# Fitting a nanobody to the surface of HPr

A lysine sits on a helix of the phosphocarrier protein HPr from Lachnospiraceae, held between two acidic side chains of a modelled nanobody. Beside it lie exposed aromatic rings and a cluster of acidic residues. The structures here, and every verdict on binding, come from computation rather than measurement.

Target sequence: MVERNVTILNKLGMHARASSKFVSFVYKFKCDITIIKDNKQANAKSILNLLMMSLNCGSEVTIRVEGQDEEEVLNNVINYIENMTD

Starting nanobody (VHH) sequence: QVKLEESGGGLVQAGGSLRLSCAASERTFSTYAAAWFRQAPGAEREFVAVINWNGGSTYYADSVKGRFTISRDNAKVTVYLQMNNLKREDTAVYFCAVEVFNAIFRREEYYDYWGQGTQVTVSS

A model of the two together, with the target as the first chain:
């Protein structure tokens, strides 16, 4: 299990379109991916879970990855989040 | 949805060079990471090289580092693999693949679309 903090920099945050694209990206990974903010957690592969997190621009979250290729997956997920433009 | 077509394979003597091309059917290719994999007879498909969408990041398998160069020309919707100082162990079918989220991975299962492959045969 590995985890790292990242800040949502997308100006509109994790709105519906951005969340849908993110879920489509992570859905291919076999590992478990959890997004953590405060006392809430979301399965990154569930669009509904992700939307309920209400992640706005400036939200600081922890990305937790557990399973196959967890280090490589974490690095790519962090990079994806840092470079979101929708 | 994206169609990839490899070309440039053939028979070459050891120490020689070949340049492979991978042409894509759609301009959205210019936003994808692209990679080359290869498969020798009786072996599993293995990673060769990957390039991100604008060419800013490249990564190579240790077995080809210093001999192979991946590049791309987004105006031509094409990715290249320049193979120099070829060895008999480079004999394989070479496949082009893309990752639609511009992610850099060495495992083939993360790639979304694949070409049909081009044969490279290195003779002694």
């Amino acid at each position: 299990m590995v985890e790292r903090n990242v800040t949502i920099l997308n100006k509109l945050g994790m709105h519906a379109r951005a969340s849908s694209k993110f879920v489509s990206f992570v859905y291919k990974f076999k590992c478990d991916i959890t997004i953590i903010k405060d006392n809430k957690q979301a399965n990154a592969k569930s669009i509904l879970n992700l939307l309920m997190m209400s992640l706005n621009c400036g939200s600081e979250v922890t990305i937790r990855v557990e399973g196959q290729d967890e280090e490589e997956v974490l690095n790519n997920v962090i990079n994806y989040i840092e470079n979101m433009t929708d | 949805q994206v169609k990839l077509e490899e070309s440039g394979g053939g028979l070459v003597q050891a120490g020689g060079s070949l340049r492979l091309s991978c042409a894509a059917s759609e301009r959205t290719f210019s936003t994808y990471a692209a990679a080359w994999f290869r498969q020798a007879p009786g072996a599993e498909r293995e990673f060769v090289a990957v390039i991100n969408w604008n060419g800013g990041s490249t990564y190579y398998a240790d077995s080809v580092k210093g001999r192979f160069t991946i590049s791309r020309d987004n105006a031509k919707v094409t990715v290249y693999l320049q193979m120099n100082n070829l060895k008999r162990e480079d004999t394989a079918v070479y496949f082009c693949a893309v990752e639609v989220f511009n992610a850099i991975f060495r495992r083939e299962e993360y790639y979304d679309y694949w070409g049909q492959g081009t044969q490279v045969t290195v003779s002694s």

Numbering runs sequentially along each chain, without an antibody scheme. The lysine is HPr's Lys28, and its partners are the nanobody's Glu99 and Asp112. The starting contacts all come from CDR3, the third binding loop, which also covers HPr's Phe25 and Phe29 and reaches its Asp69, Glu72 and Asn76. Each design changes the nanobody, building on the best design so far, and is judged against that design.

## CDR3 and the neighbouring CDR2 loop

What happens when p.Trp53Arg is paired with p.Arg107Ser?

Result: The pair is predicted to be helpful, and both substitutions are carried forward. Position 53, in CDR2, has no steady contact with HPr before or after. Ser107 gives up the arginine's salt bridge to HPr's Asp69, while the nanobody's Phe101 gains packing against the target's Lys28. Losing a salt bridge is no obvious route to improvement, and neither substitution can be credited alone.

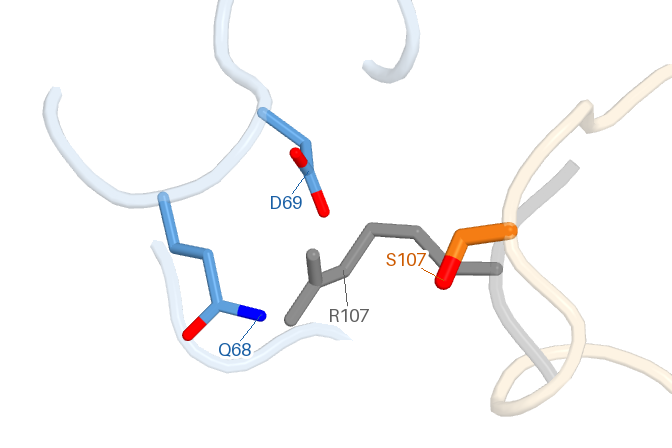
The p.Arg107Ser substitution near HPr's Gln68 and Asp69, with the old side chain in gray, the new one in orange and target residues in blue. In every panel, a dashed line is a polar contact in that particular model; a bond that most other predictions lack is treated as absent in the text.

How does CDR3 take p.Asn102Gly together with p.Ala103Tyr?

Result: This design is predicted to be very harmful. Asn102 has no lasting target contact, whereas Ala103 rests against HPr's Phe25 and Asn76. The variant yields no reliable bound structure. Glycine may loosen the loop, or tyrosine may crowd a spot that fits a methyl group.

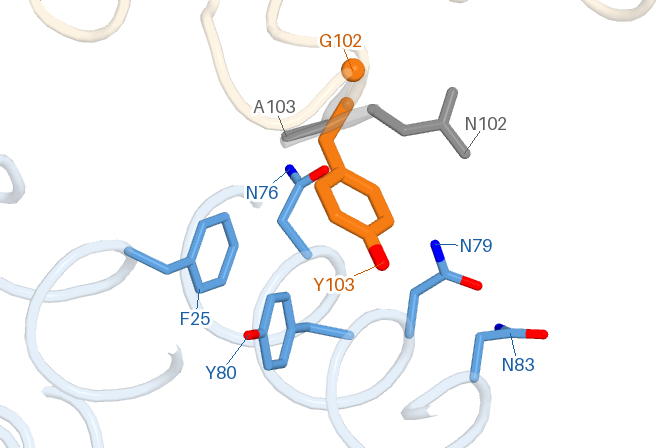
The p.Ala103Tyr and p.Asn102Gly substitutions, with HPr's Phe25, Asn76 and Tyr80.

What does p.Phe105Asn do?

Result: It is predicted to be severely harmful. The nanobody's Phe105 lies across HPr's Phe29, Glu72, Val73 and Asn76, and with asparagine the model cannot place the nanobody with confidence. A small polar amide probably cannot replace a broad ring on the greasy surface of Phe29 and Val73.

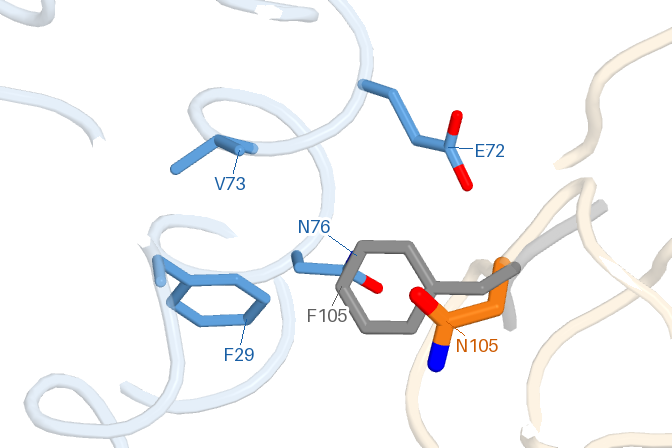
The p.Phe105Asn substitution among HPr's Phe29, Glu72, Val73 and Asn76.

What comes of p.Asn54Arg with p.Tyr110Phe?

Result: Together they are predicted to be strongly harmful. Asn54, in CDR2, makes no steady contact. Tyr110 packs against HPr's Phe29 and Asp69, hydrogen-bonds to Asp69 and forms a backbone hydrogen bond with the target's Lys28. Phenylalanine lacks the tyrosine hydroxyl, but with two substitutions and no dependable model of the complex, the cause stays open.

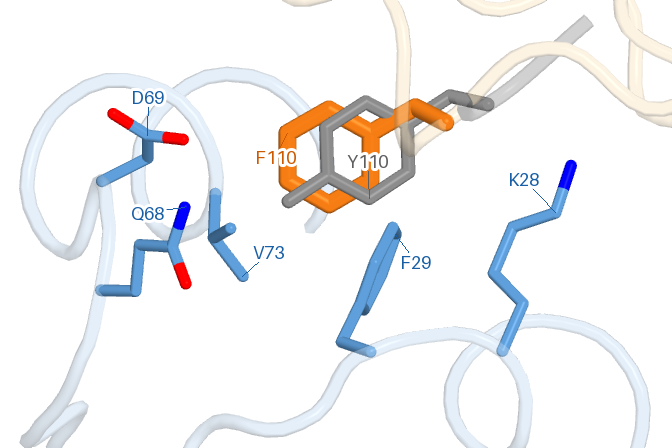
The p.Tyr110Phe substitution near HPr's Lys28, Phe29 and Asp69.

And p.Asn52Gly with p.Tyr110Val?

Result: This combination is predicted to be helpful and becomes the best design so far. Position 52, in CDR2, has no steady contact as either residue. Val110 keeps the backbone bond to HPr's Lys28 and packs on Lys28 and Phe29, but leaves Asp69. The nanobody's Ala103 also eases away from the target's Phe25 and Asn76, and its Phe105 from Asn76.

The tyrosine hydroxyl is evidently dispensable here. A compact hydrophobic side chain may let the loop settle differently, although Gly52 could also contribute.

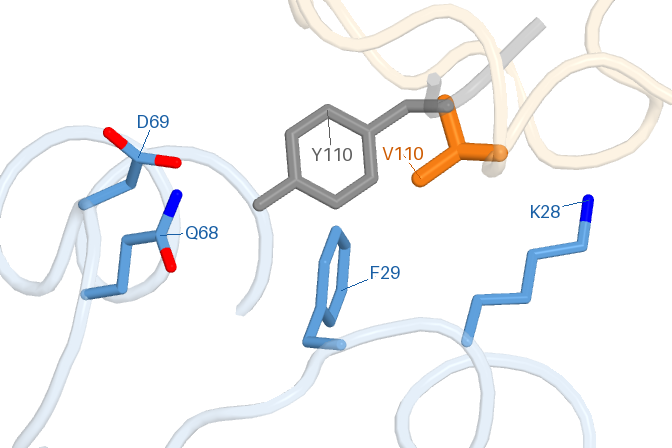
The p.Tyr110Val substitution near HPr's Lys28, Phe29 and Asp69.

## The helical face around Phe25 and Asn76

How does p.Ile104Phe fare?

Result: The substitution is predicted to be very harmful. Ile104 engages HPr's Asn76 through a backbone hydrogen bond, and the phenylalanine variant has no convincing bound arrangement. Any of these side chains should leave that backbone group available, so isoleucine may matter by shaping the loop.

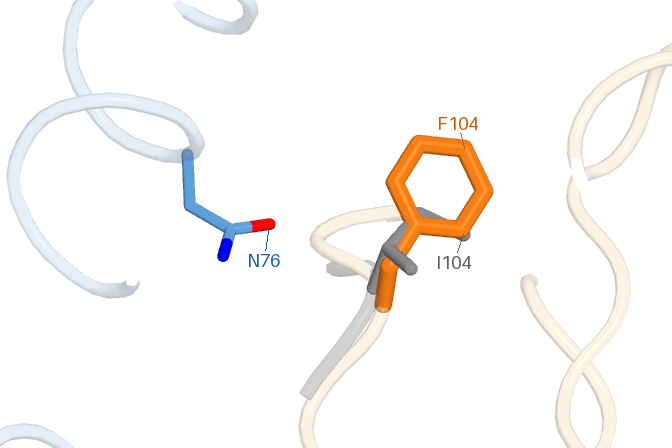
The p.Ile104Phe variant laid onto the earlier design's pose, beside HPr's Asn76.

What about p.Glu99Asp plus p.Phe101Met?

Result: The pair is predicted to be highly harmful. Yet Asp99 retains the salt bridge to HPr's Lys28, Met101 touches the same target residues as the ring (Ser24, Phe25 and Lys28), and the nanobody's Ala103 regains Phe25. The contacts do not explain the loss. A shorter acid or a flexible chain replacing a flat ring could each fit less well.

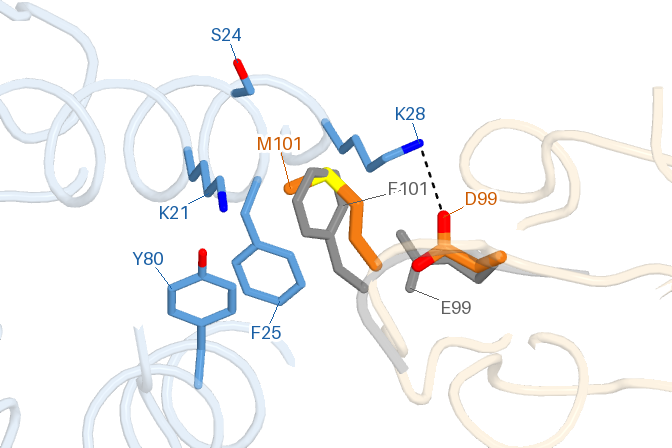
The p.Phe101Met and p.Glu99Asp substitutions, with HPr's Ser24, Phe25 and Lys28.

What does p.Ala103Tyr do on its own?

Result: Here it is predicted to be severely harmful. Ala103 now only grazes HPr's Phe25 and Asn76, but tyrosine leaves no reliable complex. A light contact need not mean spare room, and bulk at this position could be enough to explain the earlier loss alongside p.Asn102Gly.

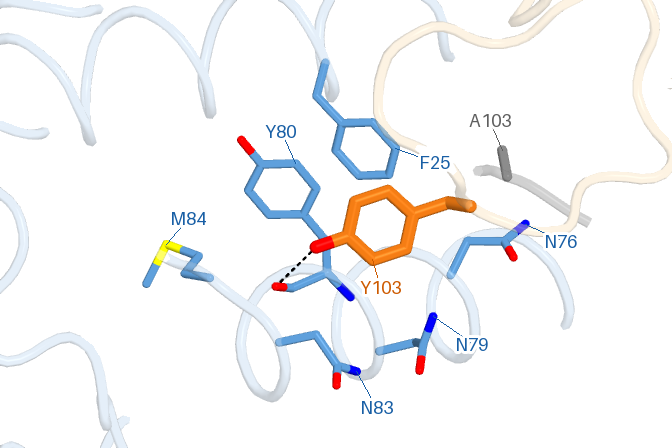
The p.Ala103Tyr substitution facing HPr's Phe25, Asn76 and Tyr80.

And p.Asn54Arg by itself?

Result: It is predicted to be harmless, with essentially no change, and is not carried forward. Neither side chain makes steady contact with HPr. This shifts suspicion for the earlier paired loss toward p.Tyr110Phe, though the surrounding sequence has since changed.

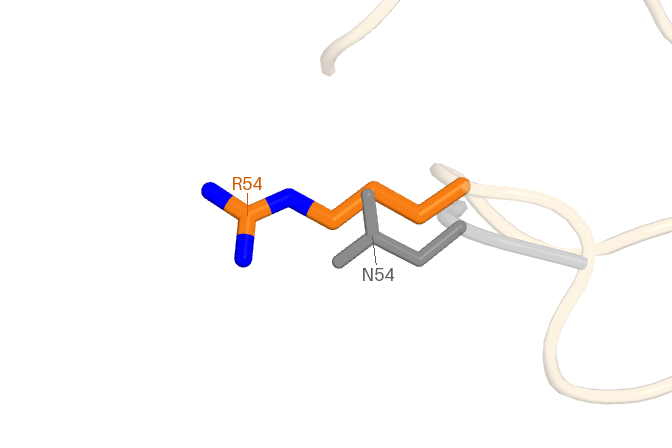
The p.Asn54Arg substitution, with no target residue close enough to draw.

How do p.Phe105His and p.Arg106Asn perform together?

Result: They are predicted to be very harmful. Phe105 at this stage covers HPr's Phe29, Asp69, Glu72 and Val73, and Arg106 makes a backbone hydrogen bond with the target's Glu72. The variant cannot be confidently positioned. Histidine, like asparagine before it, brings polarity to a hydrophobic patch, but removing a positive charge beside the target's acids may also count.

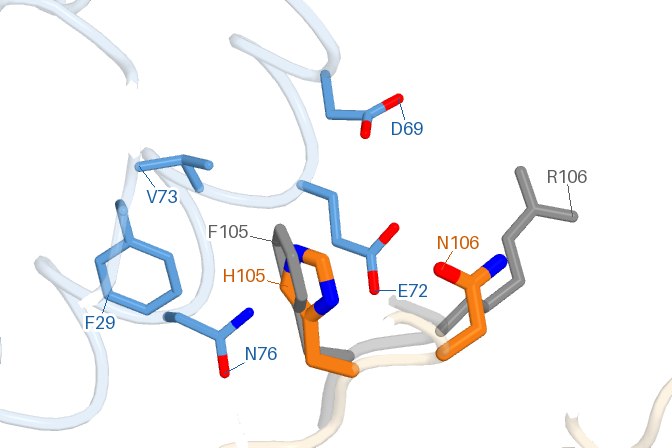
The p.Phe105His and p.Arg106Asn substitutions near HPr's Phe29, Asp69, Glu72 and Val73.

What is the effect of p.Phe101Glu?

Result: This one is predicted to be harmful. Of the ring's partners on HPr, Ser24, Phe25 and Lys28, glutamate keeps only Phe25. The nanobody's Ala103 picks up Phe25, but its Val110 loses the backbone bond to Lys28. Despite the nearby lysine, this spot seems to prefer a broad nonpolar surface to a charge.

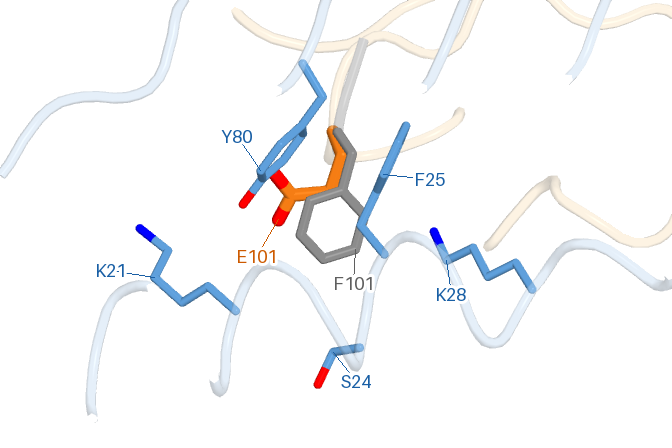
The p.Phe101Glu substitution near HPr's Ser24, Phe25 and Lys28.

## From Asp69 across to Lys28

What follows from p.Ser107Arg?

Result: Restoring the arginine is predicted to be helpful, and this is now the best design so far. Serine has no steady contact, whereas Arg107 re-forms the salt bridge to HPr's Asp69, and the neighbouring Arg106 gains one to the same residue. A long, positive side chain plausibly suits this acidic edge. The first design's gain may therefore have come from p.Trp53Arg, though that substitution is never tested alone.

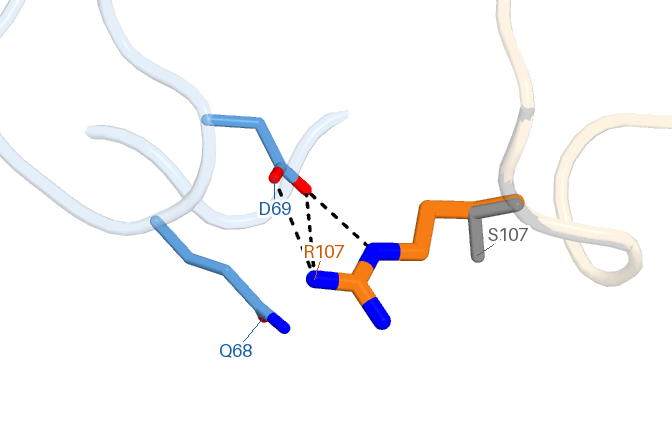
The p.Ser107Arg substitution near HPr's Gln68 and Asp69.

What do p.Phe101Tyr and p.Val110Tyr bring?

Result: The design is predicted to be strongly harmful. Phe101 by now also reaches HPr's Tyr80. Tyr101 keeps that contact, along with the target's Phe25 and Lys28, but loses Ser24. Tyr110 recovers its packing and hydrogen bond with HPr's Asp69, and the nanobody's Ala103 and Phe105 return to the target's Asn76.

Meanwhile Phe105 leaves Asp69, and Arg106 loses its salt bridges to HPr's Asp69 and Glu72. The loop seems to trade valuable charge pairs for lesser contacts, though the two tyrosines' roles cannot be separated.

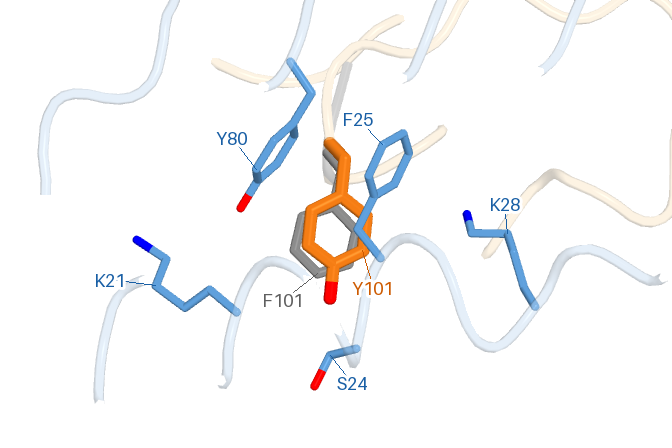
The p.Phe101Tyr substitution among HPr's Ser24, Phe25, Lys28 and Tyr80.

How about p.Ile104Leu?

Result: It is predicted to be very harmful. Isoleucine's backbone bond to HPr's Asn76 gives way to a complex too uncertain to interpret. Leucine is the same size, so bulk alone is not the problem. Both it and phenylalanine lack isoleucine's branch next to the backbone, which may hold the loop in shape.

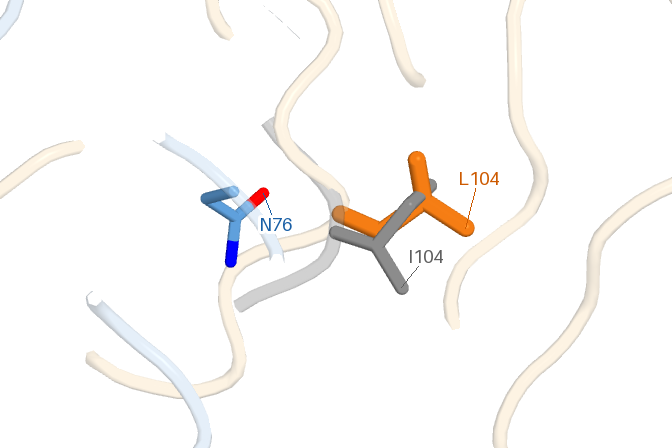
The p.Ile104Leu variant laid onto the earlier design's pose, beside HPr's Asn76.

What happens with p.Val100Lys and p.Phe101Asp?

Result: These substitutions are predicted to be harmful. Position 100 only brushes HPr's Lys28 as either residue. Asp101 forms a salt bridge with that lysine and still touches the target's Phe25 and Tyr80, but loses the packing on Ser24 and Lys28. The nanobody's Ala103 again gains Phe25. A new charge pair may not repay the missing ring, and Lys100 could add repulsion near the target's lysine.

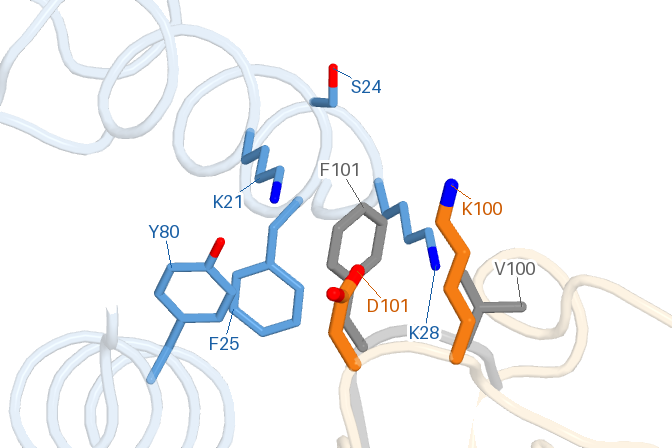
The p.Phe101Asp and p.Val100Lys substitutions near HPr's Phe25, Lys28 and Tyr80.

How does p.Ile104Phe behave alongside p.Val110Tyr?

Result: The combination is predicted to be severely harmful. It replaces the residues that make backbone bonds to HPr's Asn76 and Lys28, and no trustworthy complex emerges. Since p.Ile104Phe is already damaging alone, this says little about Tyr110 except that it offers no rescue.

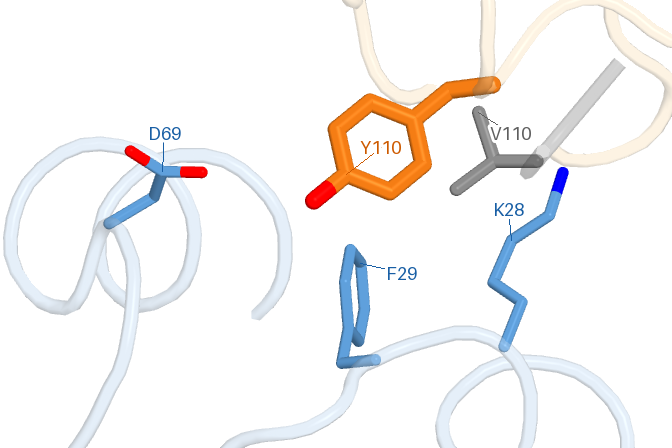
The p.Val110Tyr substitution near HPr's Lys28, Phe29 and Asp69.

What do p.Val100Ile and p.Arg107Asp do?

Result: The pair is predicted to be harmful. Ile100, like valine, only skims HPr's Lys28. Asp107 loses the salt bridge to the target's Asp69 and finds no replacement. The charge reversal is the likelier cause, since it agrees with the benefit of restoring arginine, but it is not isolated.

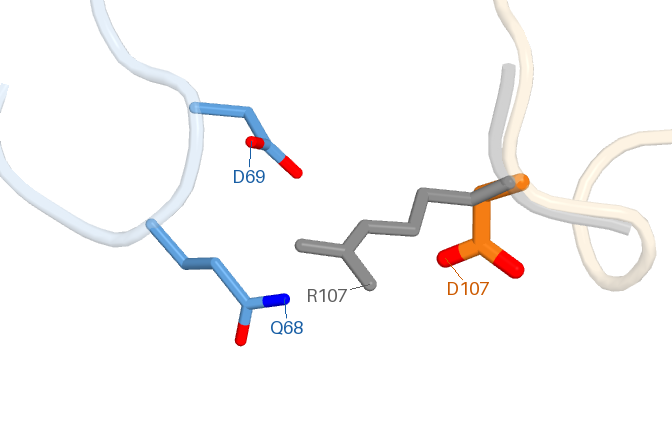
The p.Arg107Asp substitution near HPr's Gln68 and Asp69.

## The whole interface

The best design overall carries p.Asn52Gly, p.Trp53Arg and p.Tyr110Val, with Arg107 back in place. It is predicted to be a large improvement on the start, although the modelled interface is only moderately confident.

Final nanobody sequence: QVKLEESGGGLVQAGGSLRLSCAASERTFSTYAAAWFRQAPGAEREFVAVIGRNGGSTYYADSVKGRFTISRDNAKVTVYLQMNNLKREDTAVYFCAVEVFNAIFRREEVYDYWGQGTQVTVSS

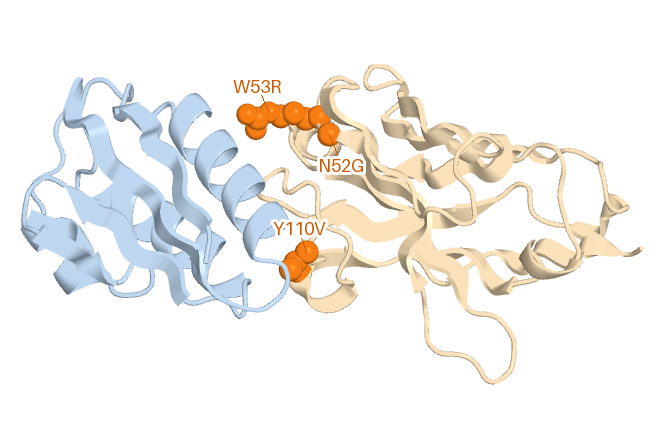
The final complex, with HPr in pale blue, the nanobody in pale orange and the side chains that differ from the start as orange spheres.

The predictions favor a CDR3 with a hydrophobic centre and matching charges on either side. Phe101 covers HPr's Ser24, Phe25, Lys28 and Tyr80, while Phe105 covers its Phe29 and Val73 and the adjacent acids. Compact Val110 packs on the target's Lys28 and Phe29, though its benefit appears only alongside Gly52. The nanobody's Glu99 and Asp112 pair with HPr's Lys28, and its Arg106 and Arg107 meet the acidic edge at Asp69, with Arg106 also reaching Glu72.

Between the two rings, the models prefer a small residue at 103 and isoleucine at 104, whose backbone bonds to HPr's Asn76. They disfavor polar or charged replacements for either phenylalanine, a bulky ring at 103, even a swap to leucine at 104, and the loss of positive charge facing the target's Asp69.